User: A tyrosine on one helix stands out among the leucines, glycines and prolines at this site on the IrrE N-terminal-like domain-containing protein from Gamaleyavirus. I have a nanobody designed against it.

Target: MKLNTSPYPVQLEVVHDWSTFSKKYKKAKGIEPEDGSKGITSLLPNGSVLIYAKDNDPITLVHELNHFCIYTFGLIGLPINDESSEAYCYYMDSLLNQVLKYEP

Starting nanobody: QVQLVESGGGLVRPGGSLRLSCAASGSSVSDYFMGWYRQAPGKQRELVARIFSDGSTLYADSVKGRFTISRDNAKNAVYLQMNSLKPEDTAVYYCNAIDTELPLLQYWGQGTQVTVSS

The two are predicted to dock like this:
């Protein structure tokens, strides 16, 4: 599932099965990923991000999406502090709404 | 673990050009996402350009078409070619490296001043 990451220029894809994740990871990085984790956030050579969240587990999704948000702010030079906390929280809300389709 | 030193800053007239250099030591630039940031007095530091490990690039909208980031792995250096300079480009320019495995680990140079003025 490719997410809308606007306004930040970092591409994100979330996958829930190991077979799909390992194929995409190997295509981008040229090596096999280490198996055994329920969630993985991988930074690809073009600056895009590939997330594995086993079976779309909600707790795993939240964990990995936070890694993505922290990484994205770091990549674009937006510090995480009191001045940027609303931007961070709304961005996380935006991503969660996309993956948790039926969230009220 | 990587040390970064910027050079090439100076005073230039509007419409002029400058080339900034970032010399890296301690590690290979190919192991990082290399980039340039700038900070004008009283403003937040902003991303200007990024070069990713596969050579793809990202630019701030305000510099697209005027600035070009490049990398020379043999010289372990990153460059910012700045053309059609405007007074608004006046800032301290910083070289930056983001670790591709531990992206919270960022390394910064000391900065080089660019002043665009008549």
């Amino acid at each position: 599932m490719k997410l809308n990451t606007s306004p930040y220029p970092v591409q994100l894809e979330v996958v829930h099965d190991w077979s799909t994740f390992s194929k995409k990871y190997k295509k981008a990085k040229g090596i096999e990923p280490e198996d055994g984790s329920k969630g993985i956030t991988s930074l690809l050579p073009n600056g895009s991000v590939l997330i594995y969240a086993k079976d779309n587990d909600p707790i795993t999704l939240v964990h990995e999406l936070n890694h993505f948000c922290i990484y994205t702010f770091g990549l674009i030079g937006l510090p995480i502090n009191d001045e940027s906390s609303e931007a961070y929280c709304y961005y996380m809300d935006s991503l969660l709404n996309q993956v948790l389709k039926y969230e009220p | 673990q990587v040390q970064l030193v910027e050079s090439g800053g100076g005073l230039v007239r509007p419409g002029g050009s400058l080339r900034l250099s970032c010399a890296a030591s301690g590690s290979s630039v190919s192991d990082y996402f290399m980039g340039w940031y700038r900070q004008a007095p009283g403003k937040q530091r902003e991303l200007v350009a990024r070069i990713f490990s596969d050579g793809s690039t990202l630019y701030a909208d305000s510099v697209k078409g005027r600035f070009t980031i490049s990398r020379d792995n043999a010289k372990n250096a990153v460059y910012l070619q700045m053309n059609s300079l405007k007074p608004e480009d006046t800032a301290v320019y910083y070289c930056n490296a983001i670790d591709t495995e531990l992206p919270l680990l960022q390394y910064w140079g000391q900065g080089t001043q660019v002043t665009v003025s008549s």

How do they fit together?

Reply: Every structure and outcome here is computed, and none has been checked by experiment. Numbering runs sequentially along each chain, without an antibody scheme.

The target's tyrosine, Tyr71, belongs to a helical stretch with His67, Gly74, Leu75 and Ile76. The site also includes strand residues Leu43 and Gly47, with Pro45 and Asn46 in the turn between them. The nanobody engages it with all three CDR loops and some framework. Each mutant is compared with the best design so far, the incumbent.

User: What does F33V/Q106L do?

Reply: It is predicted to diminish binding sharply. In the starting nanobody, Phe33 of CDR1 rests on the target's Leu43 and Gly47, while Gln106 of CDR3 hydrogen-bonds to the backbone of target Gly74. Valine has less reach and leucine cannot make that bond. Either could matter, but the mutant cannot be placed reliably enough to tell.

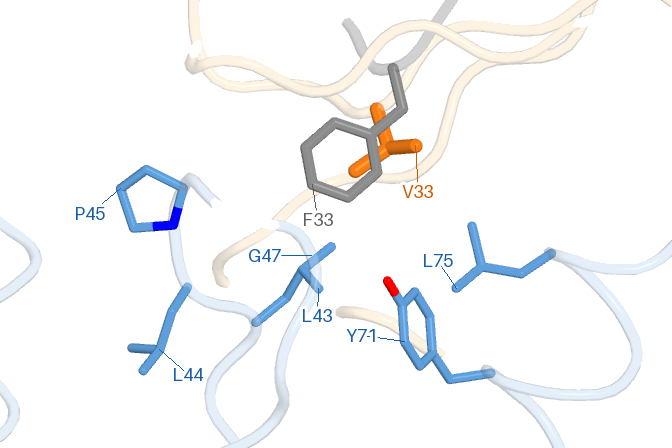
F33V near target Leu43, Gly47 and Tyr71, with the old side chain gray, the new one orange and target residues blue. The close-ups each come from a single predicted structure, whose polar contacts are dashed; the text goes by what most predictions agree on, which may be fewer bonds.

User: And F33W/I98S?

Reply: This scores below the incumbent. Tryptophan keeps the contacts of Phe33 and adds the target's Tyr71, but in CDR3, serine gives up the hold Ile98 had on target Leu75. Losing that hydrophobic contact may outweigh anything the larger ring offers.

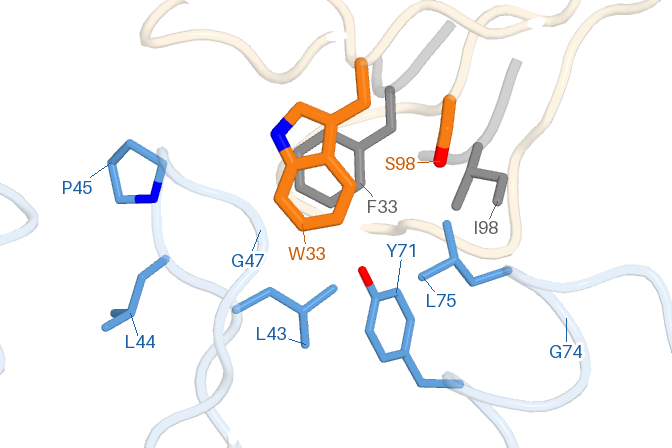
F33W/I98S with target Leu43, Gly47, Tyr71 and Leu75.

User: How does S56T/P103L fare?

Reply: It is a better predicted binder and becomes the incumbent. In CDR2, Ser56 only grazed the target's Asn46, whereas threonine settles against it. In CDR3, Leu103 trades proline's contact with target Tyr71 for Thr41, Leu43 and His67, and the nanobody's Phe33 now reaches Tyr71. Both new side chains add nonpolar surface, which probably fills the interface more fully.

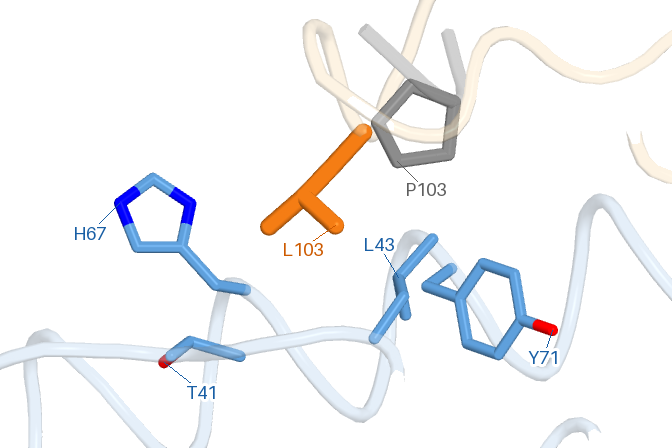
P103L among target Thr41, Leu43, His67 and Tyr71.

User: What about S53T/Q106H?

Reply: The pair is expected to help, and both mutations are carried forward. CDR2 position 53 keeps its backbone-to-backbone hydrogen bond with the target's Pro45, and threonine makes a second bond to that backbone where serine was simply resting against the residue. His106 lies against target Gly74 instead of hydrogen-bonding to it. A flat ring may suit glycine's exposed backbone, though the two effects cannot be separated.

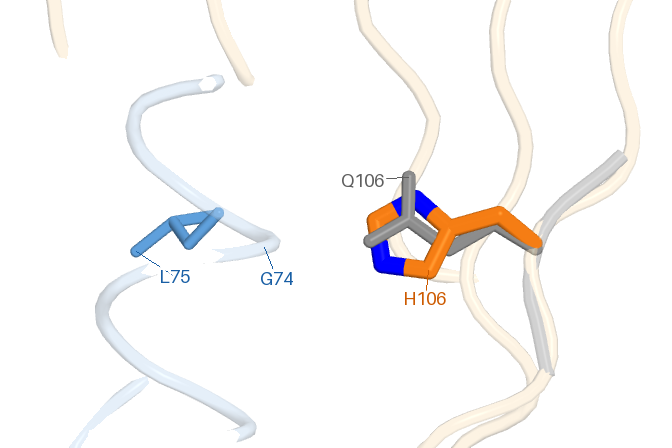
Q106H beside target Gly74 and Leu75.

User: What happens with D54H/T100V?

Reply: The mutant scores far below the incumbent. Like Asp54 in CDR2, histidine contacts the target's Pro45 and Asn46 and keeps a backbone hydrogen bond to Pro45. Valine, like Thr100 in CDR3, only skims target Leu43. Elsewhere, the nanobody's Phe52 gains Leu75, but its Thr56 loses Asn46 and its Ile98 loses a contact it had picked up with Tyr71. That suggests a shifted fit.

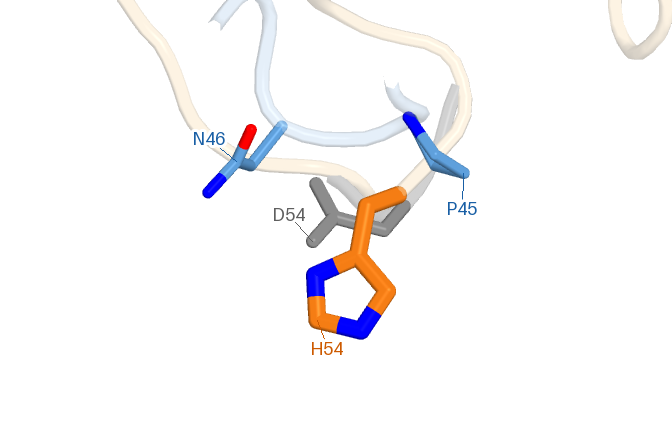
D54H next to target Pro45 and Asn46.

User: And D54N/T100K?

Reply: It is a much poorer predicted binder. Asn54 reproduces the aspartate's contacts, and Lys100 remains on the fringe of the target's Leu43, so contacts do not explain the drop. Removing a negative charge while adding a positive one could contribute.

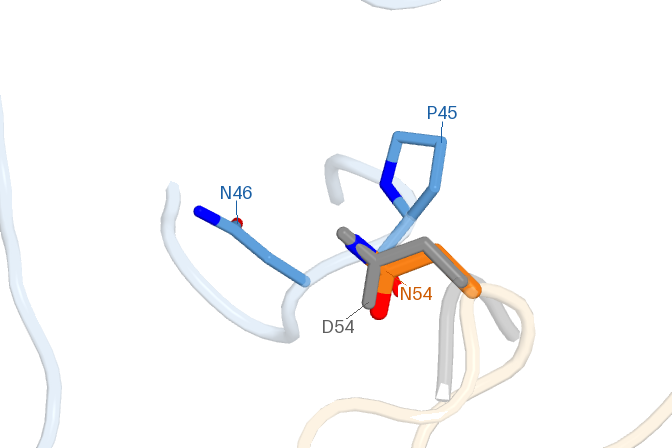
D54N with target Pro45 and Asn46.

User: What does D54G/H106E give?

Reply: These mutations are expected to hurt badly. Gly54 keeps the backbone bond but has no side chain to set against the target's Pro45 and Asn46, and Glu106 scarcely meets target Gly74. The nanobody's Thr53 also loses its second bond to Pro45, and framework Tyr37 no longer leans on Leu75. The fit appears to loosen at both the turn and the helix.

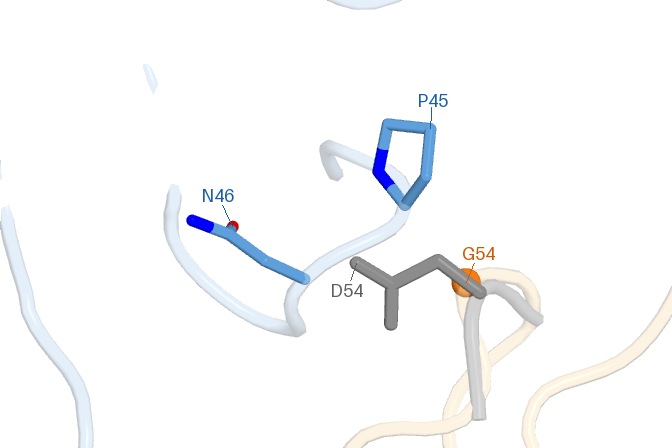
D54G at target Pro45 and Asn46.

User: How about F33K/L58Y?

Reply: It is predicted to diminish binding greatly, and no dependable arrangement of the complex emerges. Phe33 had covered the target's Leu43, Gly47 and Tyr71, while Leu58 of CDR2 met target Pro9. A charged lysine seems ill suited to the first, largely nonpolar patch, although the bulkier Tyr58 may share responsibility.

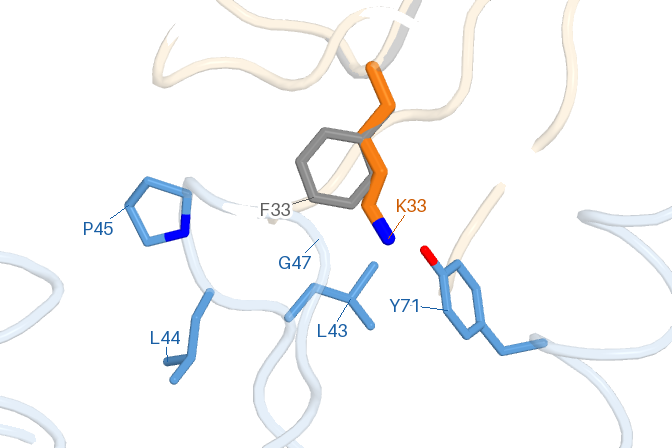
F33K laid onto the earlier design's pose, near target Leu43, Gly47 and Tyr71.

User: What about R50A/L58F?

Reply: This is a poorer predicted binder. Phe58 still meets the target's Pro9, but alanine cannot reach target Leu75 as Arg50 of CDR2 did. The nanobody's Tyr37 also loses a hydrogen bond to the Gly74 backbone. Arginine's long chain may be useful here as a packing surface.

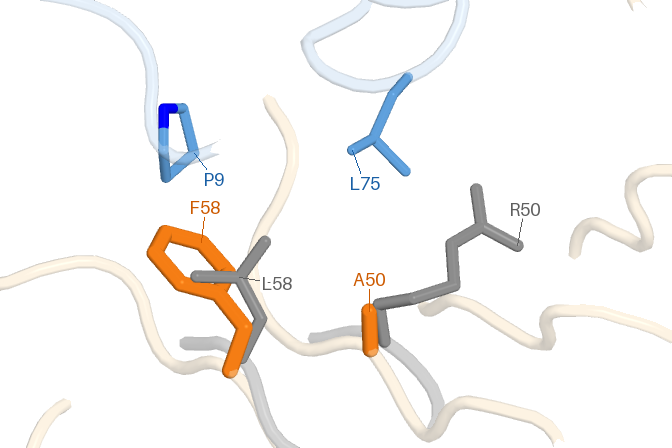
R50A/L58F with target Pro9 and Leu75.

User: And L58A/L103F?

Reply: The incumbent scores above it. Ala58 lets go of the target's Pro9. Phe103 keeps leucine's partners and adds target Tyr71, yet the nanobody's Ile98 loses Tyr71 and its Tyr37 stops leaning on Leu75. The ring may be taking over a neighbor's contact without improving the overall fit.

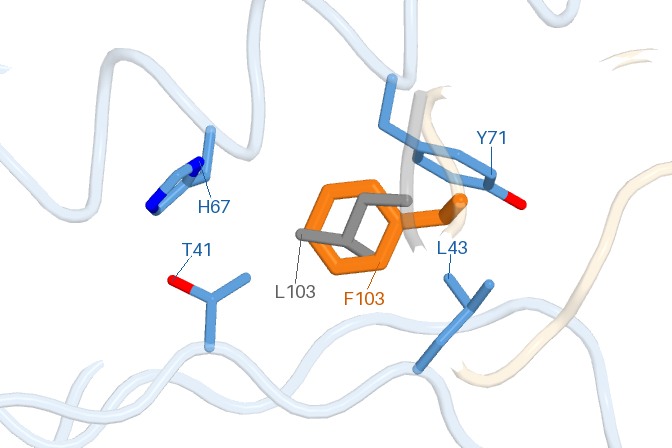
L103F among target Thr41, Leu43, His67 and Tyr71.

User: How does F33M/T100W do?

Reply: It is expected to hurt substantially. Met33 retains the target's Leu43 and Tyr71 but misses Gly47, while Trp100 reaches target Pro45. Within CDR3, Ile98 loses Tyr71 and Leu75, and Leu103 loses His67. The large tryptophan may displace the loop, and methionine may cover the strand less well than a ring.

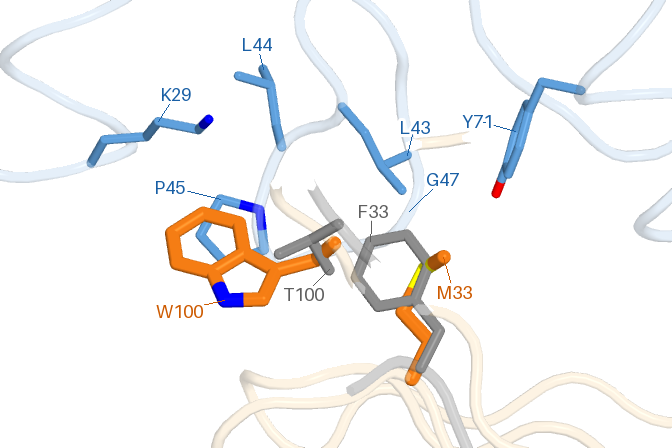
F33M/T100W with target Leu43, Pro45, Gly47 and Tyr71.

User: What of F33K/T53N?

Reply: This mutant scores far below the incumbent, with a placement too uncertain to yield contacts. It alters both the ring over the target's Leu43, Gly47 and Tyr71 and the threonine bonded to target Pro45. Both mutants carrying Lys33 behave this way, which casts suspicion on the charge without clearing Asn53.

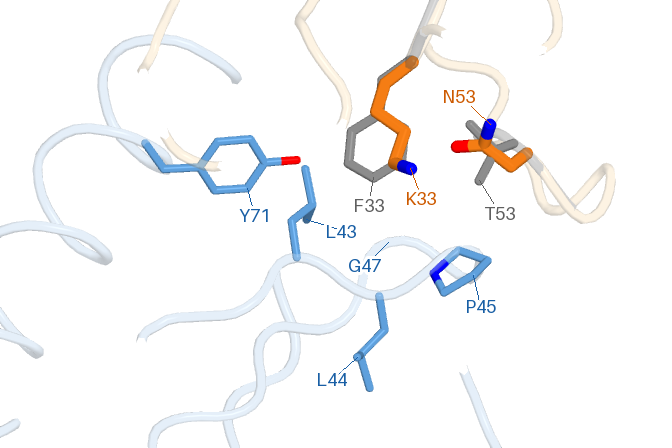
F33K/T53N near target Leu43, Pro45, Gly47 and Tyr71.

User: And F33M/I98V?

Reply: It is a far poorer predicted binder, and its position on the target is unresolved. Phe33 and Ile98 both contact the target's Tyr71 in the incumbent, and Ile98 also meets Leu75. The replacements remain hydrophobic, so shape and reach probably count as well.

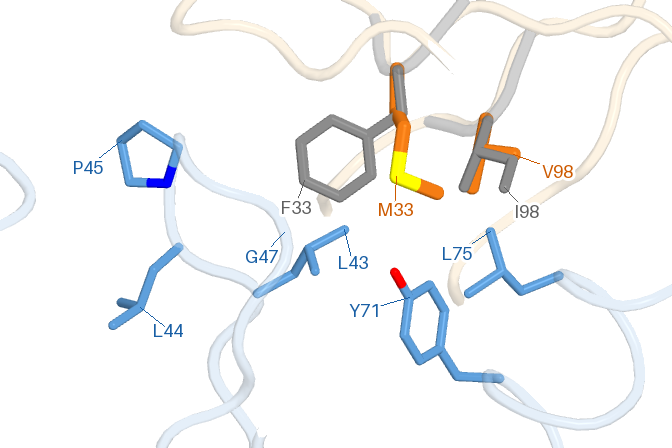
F33M/I98V near target Leu43, Gly47, Tyr71 and Leu75.

User: What does T56V/H106L do?

Reply: The pair is predicted to diminish binding. Val56 still sits against the target's Asn46, though without threonine's hydroxyl, while Leu106 loses histidine's contact with target Gly74. In CDR3, Thr100 moves onto Leu43, but Ile98 loses Leu75 and Leu103 loses His67. His106 may help hold that loop in place.

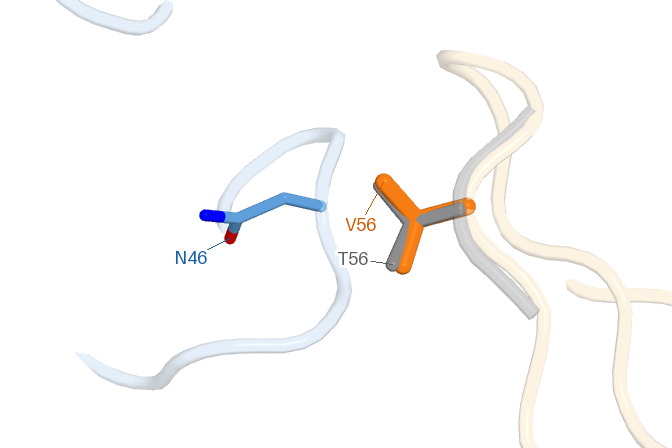
T56V beside target Asn46.

User: How about F52M/H106Q?

Reply: Expect it to hurt considerably. Met52 keeps the contacts that Phe52 of CDR2 made with the target's Asn46 and Gly47 and adds Leu75, whose backbone gains a hydrogen bond from the nanobody's Arg50. However, Gln106 only brushes target Gly74, without its original hydrogen bond. Nanobody Tyr37 stops leaning on Leu75, and Ile98 leaves Tyr71. The new contacts apparently cannot make up for these losses.

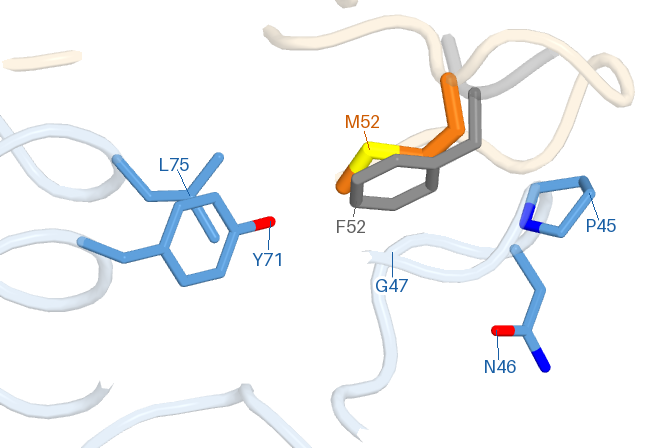
F52M with target Asn46, Gly47 and Leu75.

User: And F52L/T100V?

Reply: It scores well below the incumbent, by a large margin, and no trustworthy complex is predicted. Leucine removes the flat ring that lay over the target's Asn46 and Gly47, which may matter. But Val100, replacing a threonine at the edge of target Leu43, also appears in another much poorer mutant, so the cause stays open.

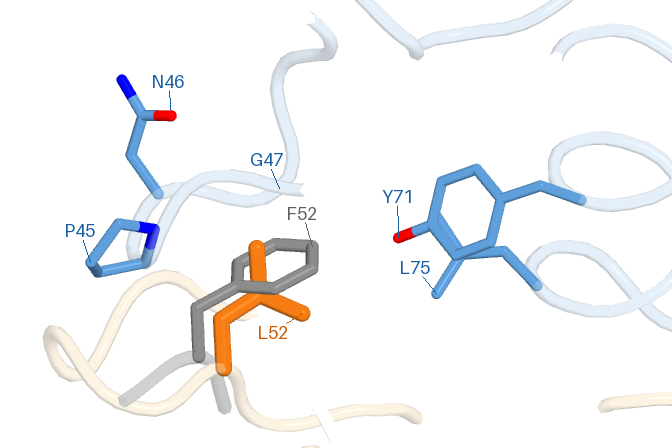
F52L near target Asn46, Gly47 and Leu75.

User: What happens with T100P/L104A?

Reply: It is predicted to boost binding and takes over as incumbent. Pro100 sits firmly against the target's Leu43, which threonine only skimmed. Also in CDR3, Ala104 meets target Tyr71, where leucine had met Ile70. Proline may stiffen the loop while the smaller alanine lets it settle, but neither mutation is tested alone.

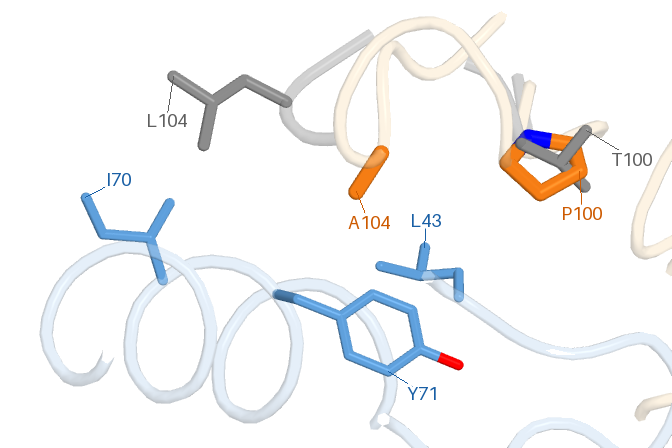
T100P/L104A with target Leu43, Ile70 and Tyr71.

User: Which design is best overall?

Reply: That one, carrying S53T/S56T/T100P/P103L/L104A/Q106H. It scores far above the starting nanobody, and its interface is predicted with confidence.

Final nanobody: QVQLVESGGGLVRPGGSLRLSCAASGSSVSDYFMGWYRQAPGKQRELVARIFTDGTTLYADSVKGRFTISRDNAKNAVYLQMNSLKPEDTAVYYCNAIDPELLALHYWGQGTQVTVSS

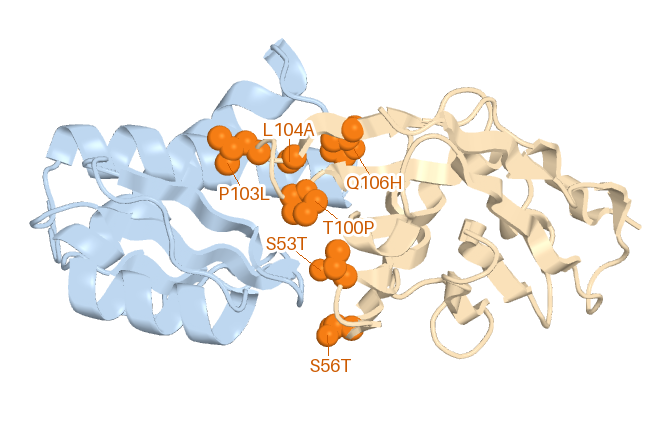
The whole final complex, with the target pale blue, the nanobody pale orange and side chains that differ from the start as orange spheres.

User: So what does this target want from a binder?

Reply: The predictions favor close, mostly nonpolar coverage of the target's Leu43, Gly47, Tyr71 and Leu75. On the nanobody, that means phenylalanines at 33 and 52, isoleucine at 98 and the long Arg50. The preferred CDR3 has compact Pro100 and Ala104, Leu103 against target Thr41 and His67, and His106 over target Gly74.

At the target's Pro45–Asn46 turn, they favor small polar residues: Thr53 and Asp54 bonded to the backbone, with Thr56 alongside. The best design also keeps Leu58 on target Pro9, a salt bridge from Glu101 to target Lys29, and framework Tyr37 bonded to the backbone of target Gly74 and Leu75, though these last two nanobody residues are never varied.

The predictions disfavor replacing either phenylalanine or Asp54, especially with lysine at 33, as well as shortening 50, 58 or 98 and putting long or bulky side chains at 100. Since the mutations all come in pairs, these preferences for individual positions remain inferences.